The target is the bacterial UPF0102 protein FP828_01790: MVSEKRISGNLAEDKACSFLEEQGFKIICRNFAVRLGEIDIIAADGEELCFIEVKSSKGGFLPPELKVNKIKQRKIIKTASIYMGKEGKSFNSFRFDVIAFDRGEIRYYRDAFTADI

The starting binder is a nanobody: EVQLVESGGGVVQPGGSLRLSCAASGFAIENRFIYWYRQAAGIERELIASIYLAGLTFYVKSVKGRFTISRDNSENTMYLQMNSLRAEDTGLYYCATQPIYDDDDDDNRHWGQGTLVTVSS

Predicted starting complex, target first:
């Protein structure tokens, strides 16, 4: 378990974390998983808690909306709610973001989908 | 014996309101995900509203702003407040719950018979 973060071996996630740190984010957790689903990156943007999905595109064409499909969105939301309930962390707000890689270009989509409180 | 019993459906004019209830027995709804589904004739049952943990909710676009999902743990009851009803809201409405640690097939949820909502003159 000690090297589990490095064993996941996801180069896109490594690059995404570096990008986020350059933007001033603090990485809290990678690959948070429960039976219901998983979240690639959990990070703090100041007082805001960010649940971040990392996507890689091999076709060179990004979908027009660049959306996580509805089923995946619901799994991420469920997983995030478990994280927030169990960790008891005190954040002022939260959001769901997507980082996409397309032929080496990084694209960051803030508030890619929403859940309400 | 685990049961979910939906009630509160009826016939209402467009623009009207209804409040659906879902009474749970045989288990506590506390610390569970809470769902409302609807099924129009000839269409698959669709999820329309959810309560997750830590106060998170989700609504499909067609009902957001008009419907409100809620729960009362002390009454072991879930609710769906439906306002500004439209003809396309007509259908059979079902509640469901899910334990937070259960990742198995969502179709294994306990279902009642549903409560019918008809929006017409």
């Amino acid at each position: 378990m000690v090297s589990e973060k490095r064993i996941s071996g996801n180069l896109a996630e490594d690059k995404a974390c570096s990008f986020l740190e350059e933007q001033g984010f603090k990485i809290i957790c990678r690959n948070f998983a429960v039976r219901l689903g998983e979240i690639d990156i959990i990070a703090a943007d100041g007082e805001e808690l960010c649940f971040i999905e990392v996507k890689s595109s091999k076709g060179g064409f990004l979908p027009p909306e660049l959306k996580v499909n509805k089923i995946k969105q619901r799994k991420i939301i469920k997983t995030a709610s478990i994280y927030m309930g169990k960790e008891g962390k005190s954040f002022n707000s939260f959001r769901f973001d997507v980082i996409a890689f397309d032929r080496g270009e990084i694209r960051y989509y803030r508030d890619a989908f929403t859940a309400d409180i | 014996e685990v049961q979910l019993v939906e009630s509160g459906g009826g016939v209402v004019q467009p623009g009207g309101s209804l409040r659906l209830s879902c009474a749970a027995s045989g288990f506590a709804i506390e610390n569970r995900f809470i769902y409302w589904y609807r099924q129009a004739a000839g269409i698959e049952r669709e999820l329309i509203a959810s309560i997750y943990l830590a106060g998170l909710t989700f609504y499909v676009k067609s009902v957001k702003g008009r419907f409100t999902i809620s729960r009362d743990n002390s009454e072991n009851t879930m609710y769906l407040q439906m306002n500004s009803l439209r003809a396309e809201d007509t259908g059979l409405y079902y509640c469901a719950t899910q334990p937070i640690y259960d990742d198995d097939d969502d179709d294994n949820r306990h279902w009642g018979q549903g409560t019918l909502v008809t929006v017409s003159s």

The site centres on a target helix that presents I77, K78, S81, I82 and M84, with strand residue F94 and loop residues R35, L36 and D116 around it. The nanobody meets the helix with all three of its binding loops, CDR1, CDR2 and CDR3. Residues are numbered sequentially along each chain, without an antibody scheme, and every mutation is in the binder. All structures and binding changes here come from a computational model, not from measurements.

## Y52T/D104G

Does Y52T/D104G do anything to binding at all? Yes, it is predicted to weaken it. In CDR2, Y52 rests against the target's I77 and K78, while D104 in CDR3 has no steady partner. The candidate has no reliable pose to inspect. Threonine may be too short to replace the ring, but the two mutations cannot be judged separately, and neither is kept.

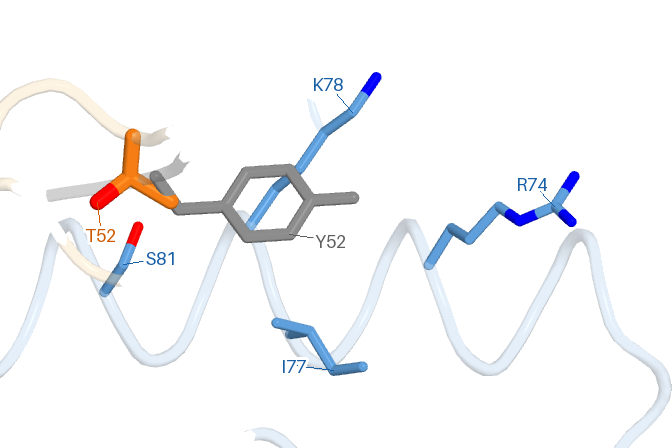
Y52T laid onto the earlier pose, with the old side chain gray, the new one orange and target residues R74, I77, K78 and S81 blue. Each close-up shows one of several predicted models, with close polar atoms joined by dashes; only those that persist from model to model count as bonds in the text.

## E30S

What does E30S do to binding? Essentially nothing, in the prediction. Neither glutamate nor serine holds a contact with the target from this CDR1 position, so the starting design stays.

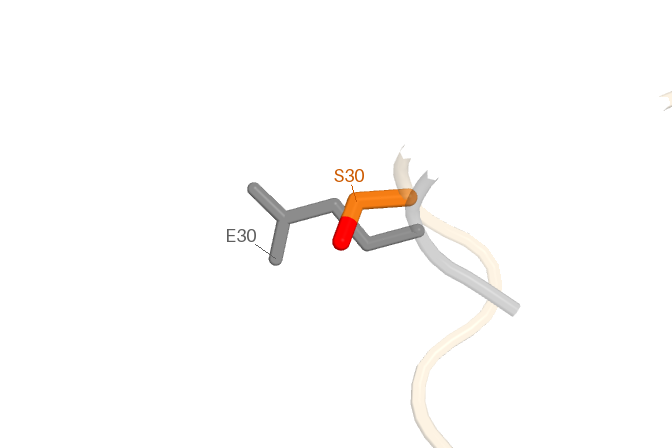
E30S, with no target residue close enough to draw.

## Y101D

Does Y101D strengthen binding? Yes, predicted binding improves. Both tyrosine and aspartate at this CDR3 position make a backbone hydrogen bond to the target's R35, so the contacts alone do not explain the gain. A negative charge may simply suit the neighbourhood of the target's positive R35 and K86. This candidate becomes the best design so far.

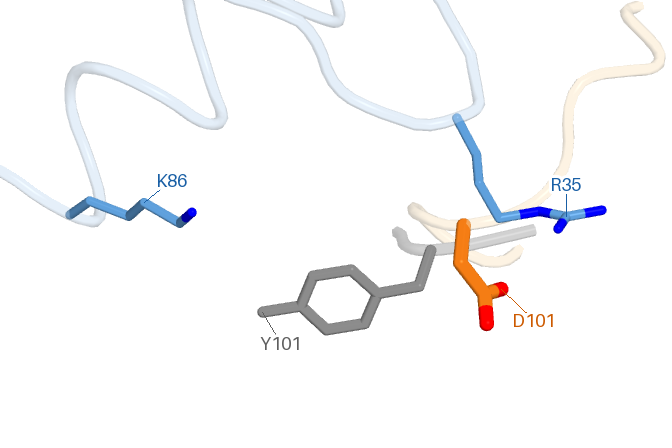
Y101D beside target residues R35 and K86.

## L56T/D103P

True or false: compared with the best design so far, L56T/D103P changes binding very little. False; predicted binding deteriorates sharply. L56 in CDR2 nestles among the target's I77, S81, M84 and F94, whereas D103 in CDR3 only grazes the target's R35 and L36. With both replaced, the binder cannot be placed with confidence. A small, polar threonine may cover that greasy patch poorly, and proline may distort CDR3. Either could be responsible, and both are dropped.

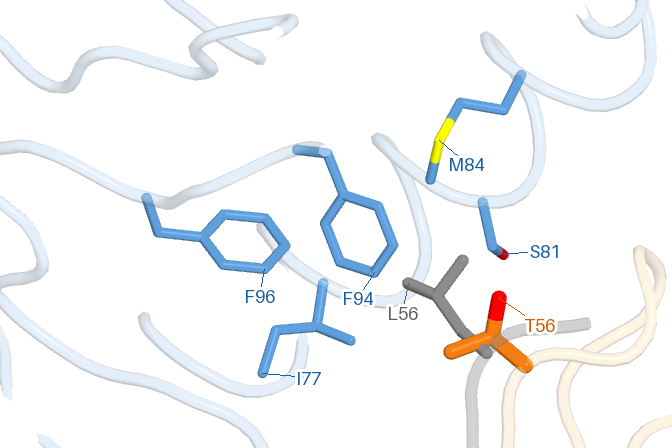
L56T laid onto the earlier pose, with target residues I77, S81, M84, F94 and F96.

## L53Y

Would L53Y hurt how this binder sticks to the target? Yes, it is predicted to hurt. L53 in CDR2 lies against the target's S81 and I82 and makes a backbone hydrogen bond to that serine. No convincing pose emerges with tyrosine, perhaps because its long, rigid ring is hard to fit so close to the helix. Leucine stays.

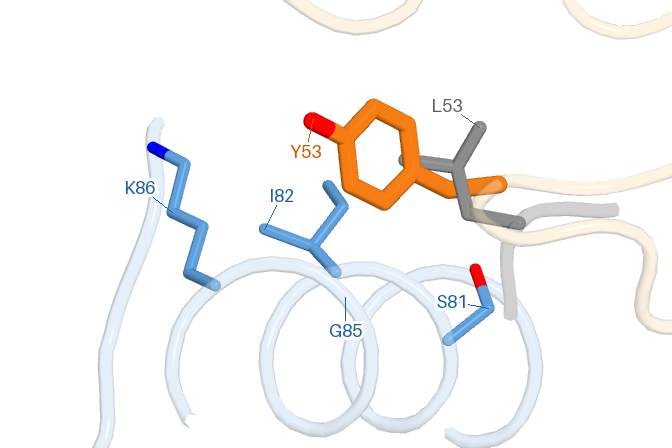
L53Y near target residues S81, I82, G85 and K86.

## D103S

Does D103S have any effect on binding? Not really, it is computed to be neutral. Aspartate brushes the target's R35 and L36, and serine brushes only L36. There seems to be little to lose at such a loose contact, and the mutation is not kept.

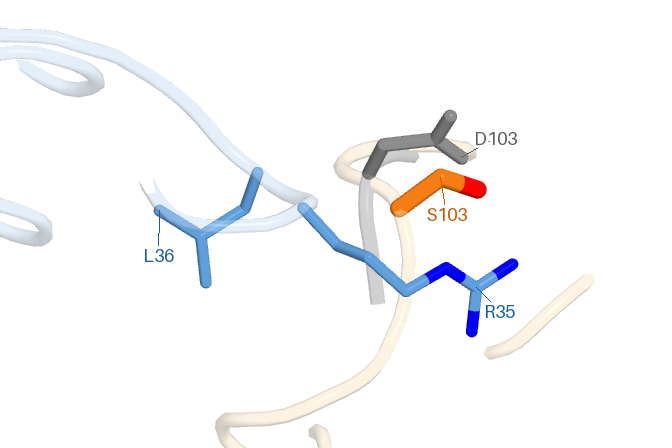
D103S beside target residues R35 and L36.

## Y35K

What consequence does Y35K have? Predicted binding becomes much weaker. The binder's Y35, in CDR1, forms a hydrogen bond with the target's K78, and the lysine candidate finds no dependable pose. The likely trouble is that a hydrogen bond partner gives way to a positive charge facing another positive charge. Tyrosine is retained.

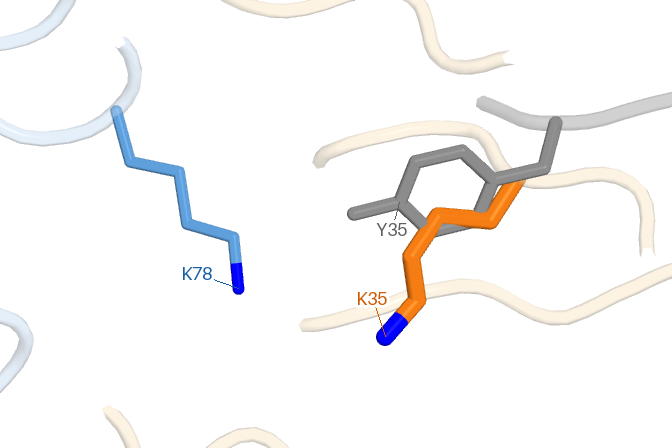
Y35K with target residue K78.

## F33H/I100L

Does F33H/I100L strengthen binding? No, modelled binding gets far weaker. F33 in CDR1 sits against the target's L36, K78 and I82, and I100 in CDR3 leans on the same I82. The new contacts are uncertain because the pose is unreliable. Histidine is more polar than phenylalanine, and leucine branches differently from isoleucine, so either could disturb this hydrophobic cluster. The pair is discarded.

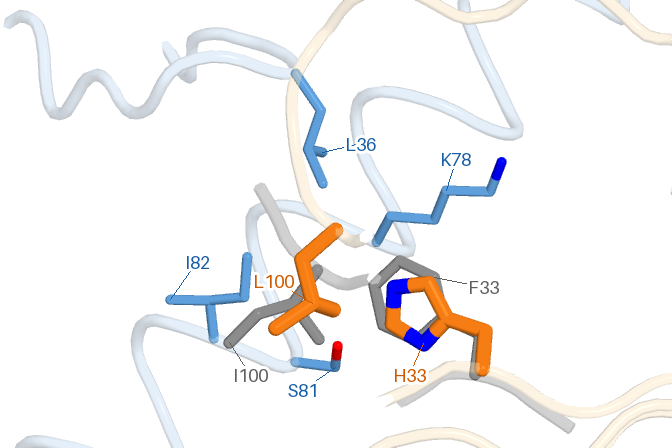
F33H/I100L laid onto the earlier pose, with target residues L36, K78, S81 and I82.

## F33Y

True or false: F33Y makes little difference to binding. False; binding is predicted to deteriorate. Tyrosine adds just a hydroxyl to the ring that meets the target's L36, K78 and I82, yet the binder's placement becomes uncertain. This spot probably lacks either the room or a partner for a polar group, and F33 remains.

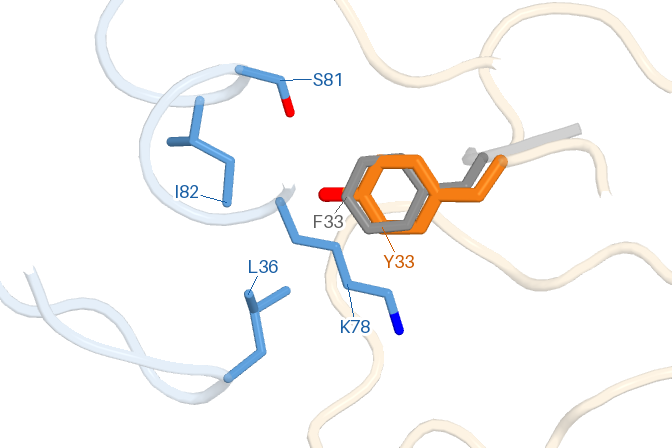
F33Y among target residues L36, K78, S81 and I82.

## Y59F

Would Y59F hurt binding? No, no real effect is expected. Y59 in CDR2 has no stable contact, while phenylalanine lies against the target's D116 and makes a backbone hydrogen bond to it. Why these added contacts bring no gain is unclear. The best design so far keeps its tyrosine.

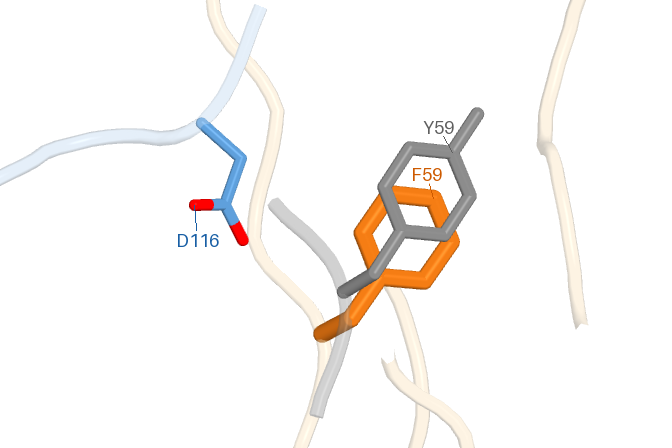
Y59F next to target residue D116.

## D102S

Does D102S do anything to binding? Not really, the prediction is neutral. In CDR3, aspartate skims the target's L36, and serine skims both R35 and L36. Nearby, the binder's D104 settles against the target's L36 and K78, while the binder's D101 loses its backbone hydrogen bond to the target's R35. The loop seems to trade contacts of similar worth, and the mutation is left out.

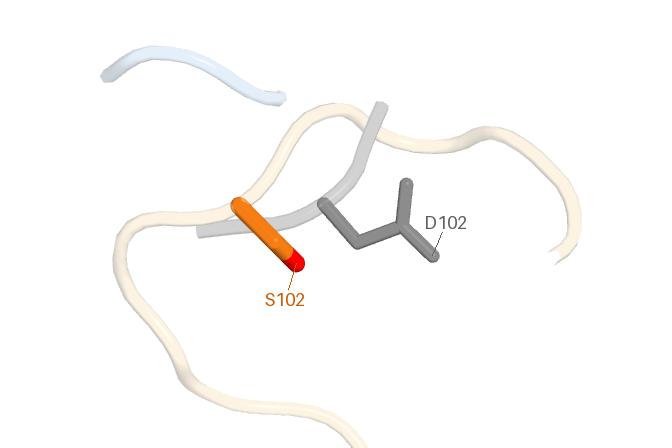
D102S, with no target residue near enough to be shown.

## D105G

What happens to binding with D105G? It is predicted to stay about the same. This CDR3 position has no lasting contact before or after, which may be why removing its side chain matters so little. The design keeps D105.

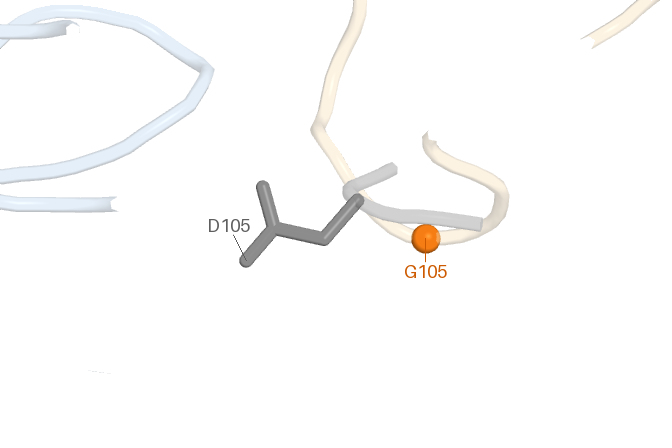
D105G, with the old binder laid onto the new pose and no target residue in drawing range.

## I100V

Does I100V strengthen binding? No, computed binding hardly moves. Isoleucine presses on the target's I82, while the shorter valine makes only glancing contact with that residue and the target's L36. Looser packing appears tolerable here, but I100 stays.

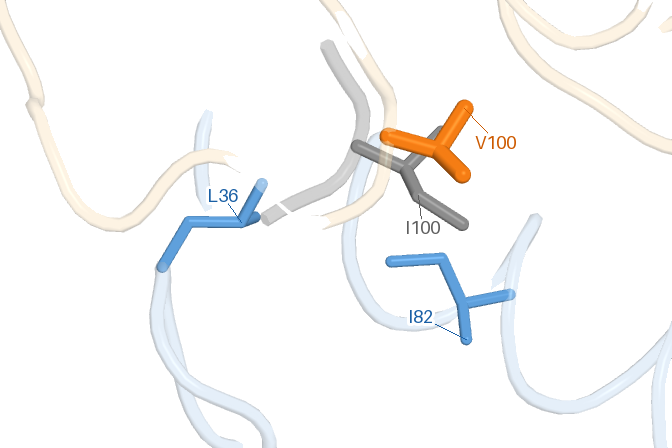
I100V with target residues L36 and I82.

## F33H/D103S

True or false: F33H/D103S changes binding very little. False; predicted binding falls steeply. The candidate has no trustworthy pose. Since D103S alone is neutral in this same design, F33H is the likely cause. A smaller, polar ring is presumably a poor substitute for phenylalanine against the target's L36, K78 and I82. Neither mutation goes forward.

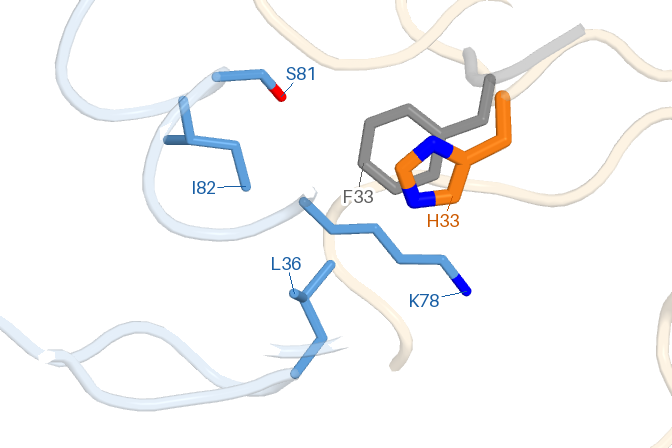
F33H laid onto the earlier pose, with target residues L36, K78, S81 and I82.

## L56M/D107R

Would L56M/D107R hurt how the binder sticks? No, it is actually predicted to help. Leucine contacts the target's I77, S81, M84 and F94, and methionine shifts to A80, S81 and F94. Its flexible, hydrophobic chain may fit this patch more comfortably. Position 107 in CDR3 has no steady contact either way, but its charge reversal could act indirectly, so the credit belongs to the pair. Both join Y101D in the best design so far.

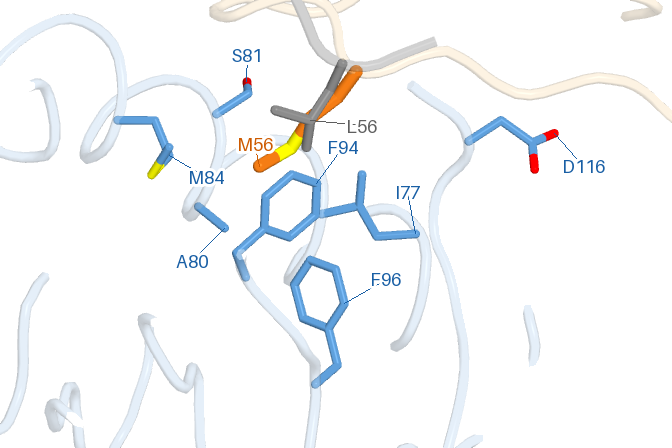
L56M among target residues I77, A80, S81, M84, F94, F96 and D116.

## D103S revisited

Does D103S do anything in this updated design? Not really, it is again predicted to be neutral. D103 now rests on the target's R35 and forms a salt bridge with it, whereas serine only grazes the target's R35 and L36. The bridge appears dispensable, as ion pairs exposed to water often are. With no gain from serine, D103 stays.

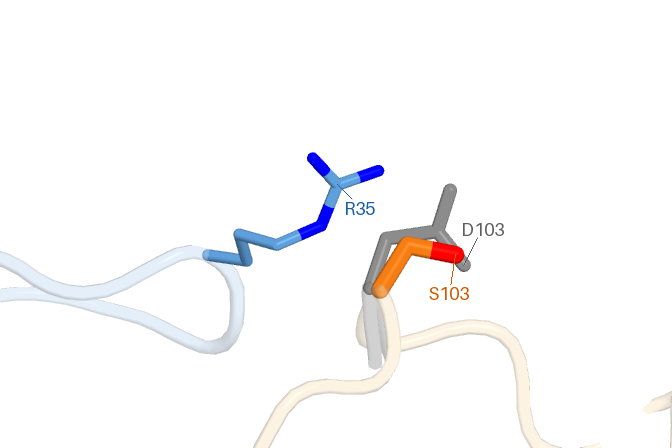
D103S beside target residue R35.

## F58G

What consequence does F58G have for binding? Predicted binding becomes much stronger. F58 in CDR2 only brushes the target's R74, and glycine lightly meets the target's A115, D116 and I117.

The larger changes are nearby. The binder's Y59 gains a backbone hydrogen bond to the target's D116 and pairs backbone to backbone with the target's I117, which also meets the binder's framework residue L47. In exchange, the binder's T57 loses its hydrogen bonds to the target's D116, and the binder's D104 leaves the target's K75. Removing the ring plausibly provides the room or flexibility for the target's tail to lie more snugly along the binder. F58G is carried forward.

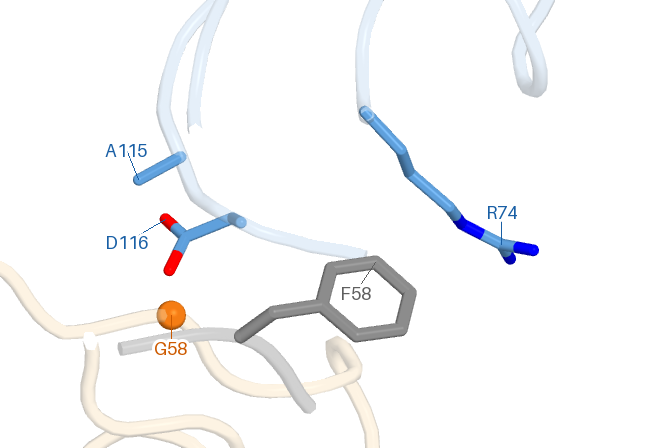
F58G with target residues R74, A115 and D116.

## D102S revisited

Does D102S strengthen binding now? No, modelled binding stays about the same. Aspartate and serine both just skim the target's L36, suggesting that this position remains peripheral. The mutation is not adopted.

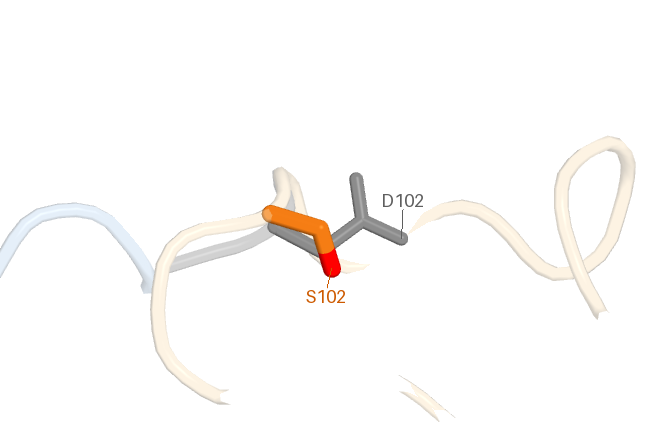
D102S in the updated design, with no target residue close enough to draw.

## What this target wants

The best design overall is L56M/F58G/Y101D/D107R, which has a confidently modelled interface and is predicted to bind far better than the start.

Its sequence is: EVQLVESGGGVVQPGGSLRLSCAASGFAIENRFIYWYRQAAGIERELIASIYLAGMTGYVKSVKGRFTISRDNSENTMYLQMNSLRAEDTGLYYCATQPIDDDDDDRNRHWGQGTLVTVSS

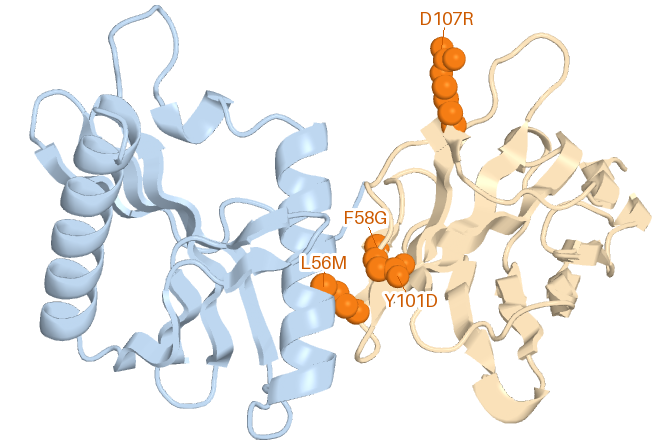
The final complex, with the target pale blue, the binder pale orange and the side chains that differ from the start as orange spheres.

The predictions favor hydrophobic side chains of the right shape along the target's helix. On the binder, that means phenylalanine at 33, leucine at 53 and methionine at 56, probably with an aromatic ring at 52, although the evidence for 52 and 56 comes only from paired mutations. The target's K78 appears to suit polar and acidic partners: it ends up with hydrogen bonds to the binder's Y35 and Q98 and a salt bridge to the binder's D104.

At the target's tail, the predictions favor glycine at binder position 58, with the binder's L47, Y59, V60 and K64 gathered around the target's D116 and I117. In CDR3 they prefer aspartate to tyrosine at 101, while the smaller side chains tried singly at 100, 102, 103 and 105 make little difference. They argue against a polar ring at binder position 33, lysine at 35, a bulky tyrosine at 53 and, less certainly, a short polar side chain at 52 or 56.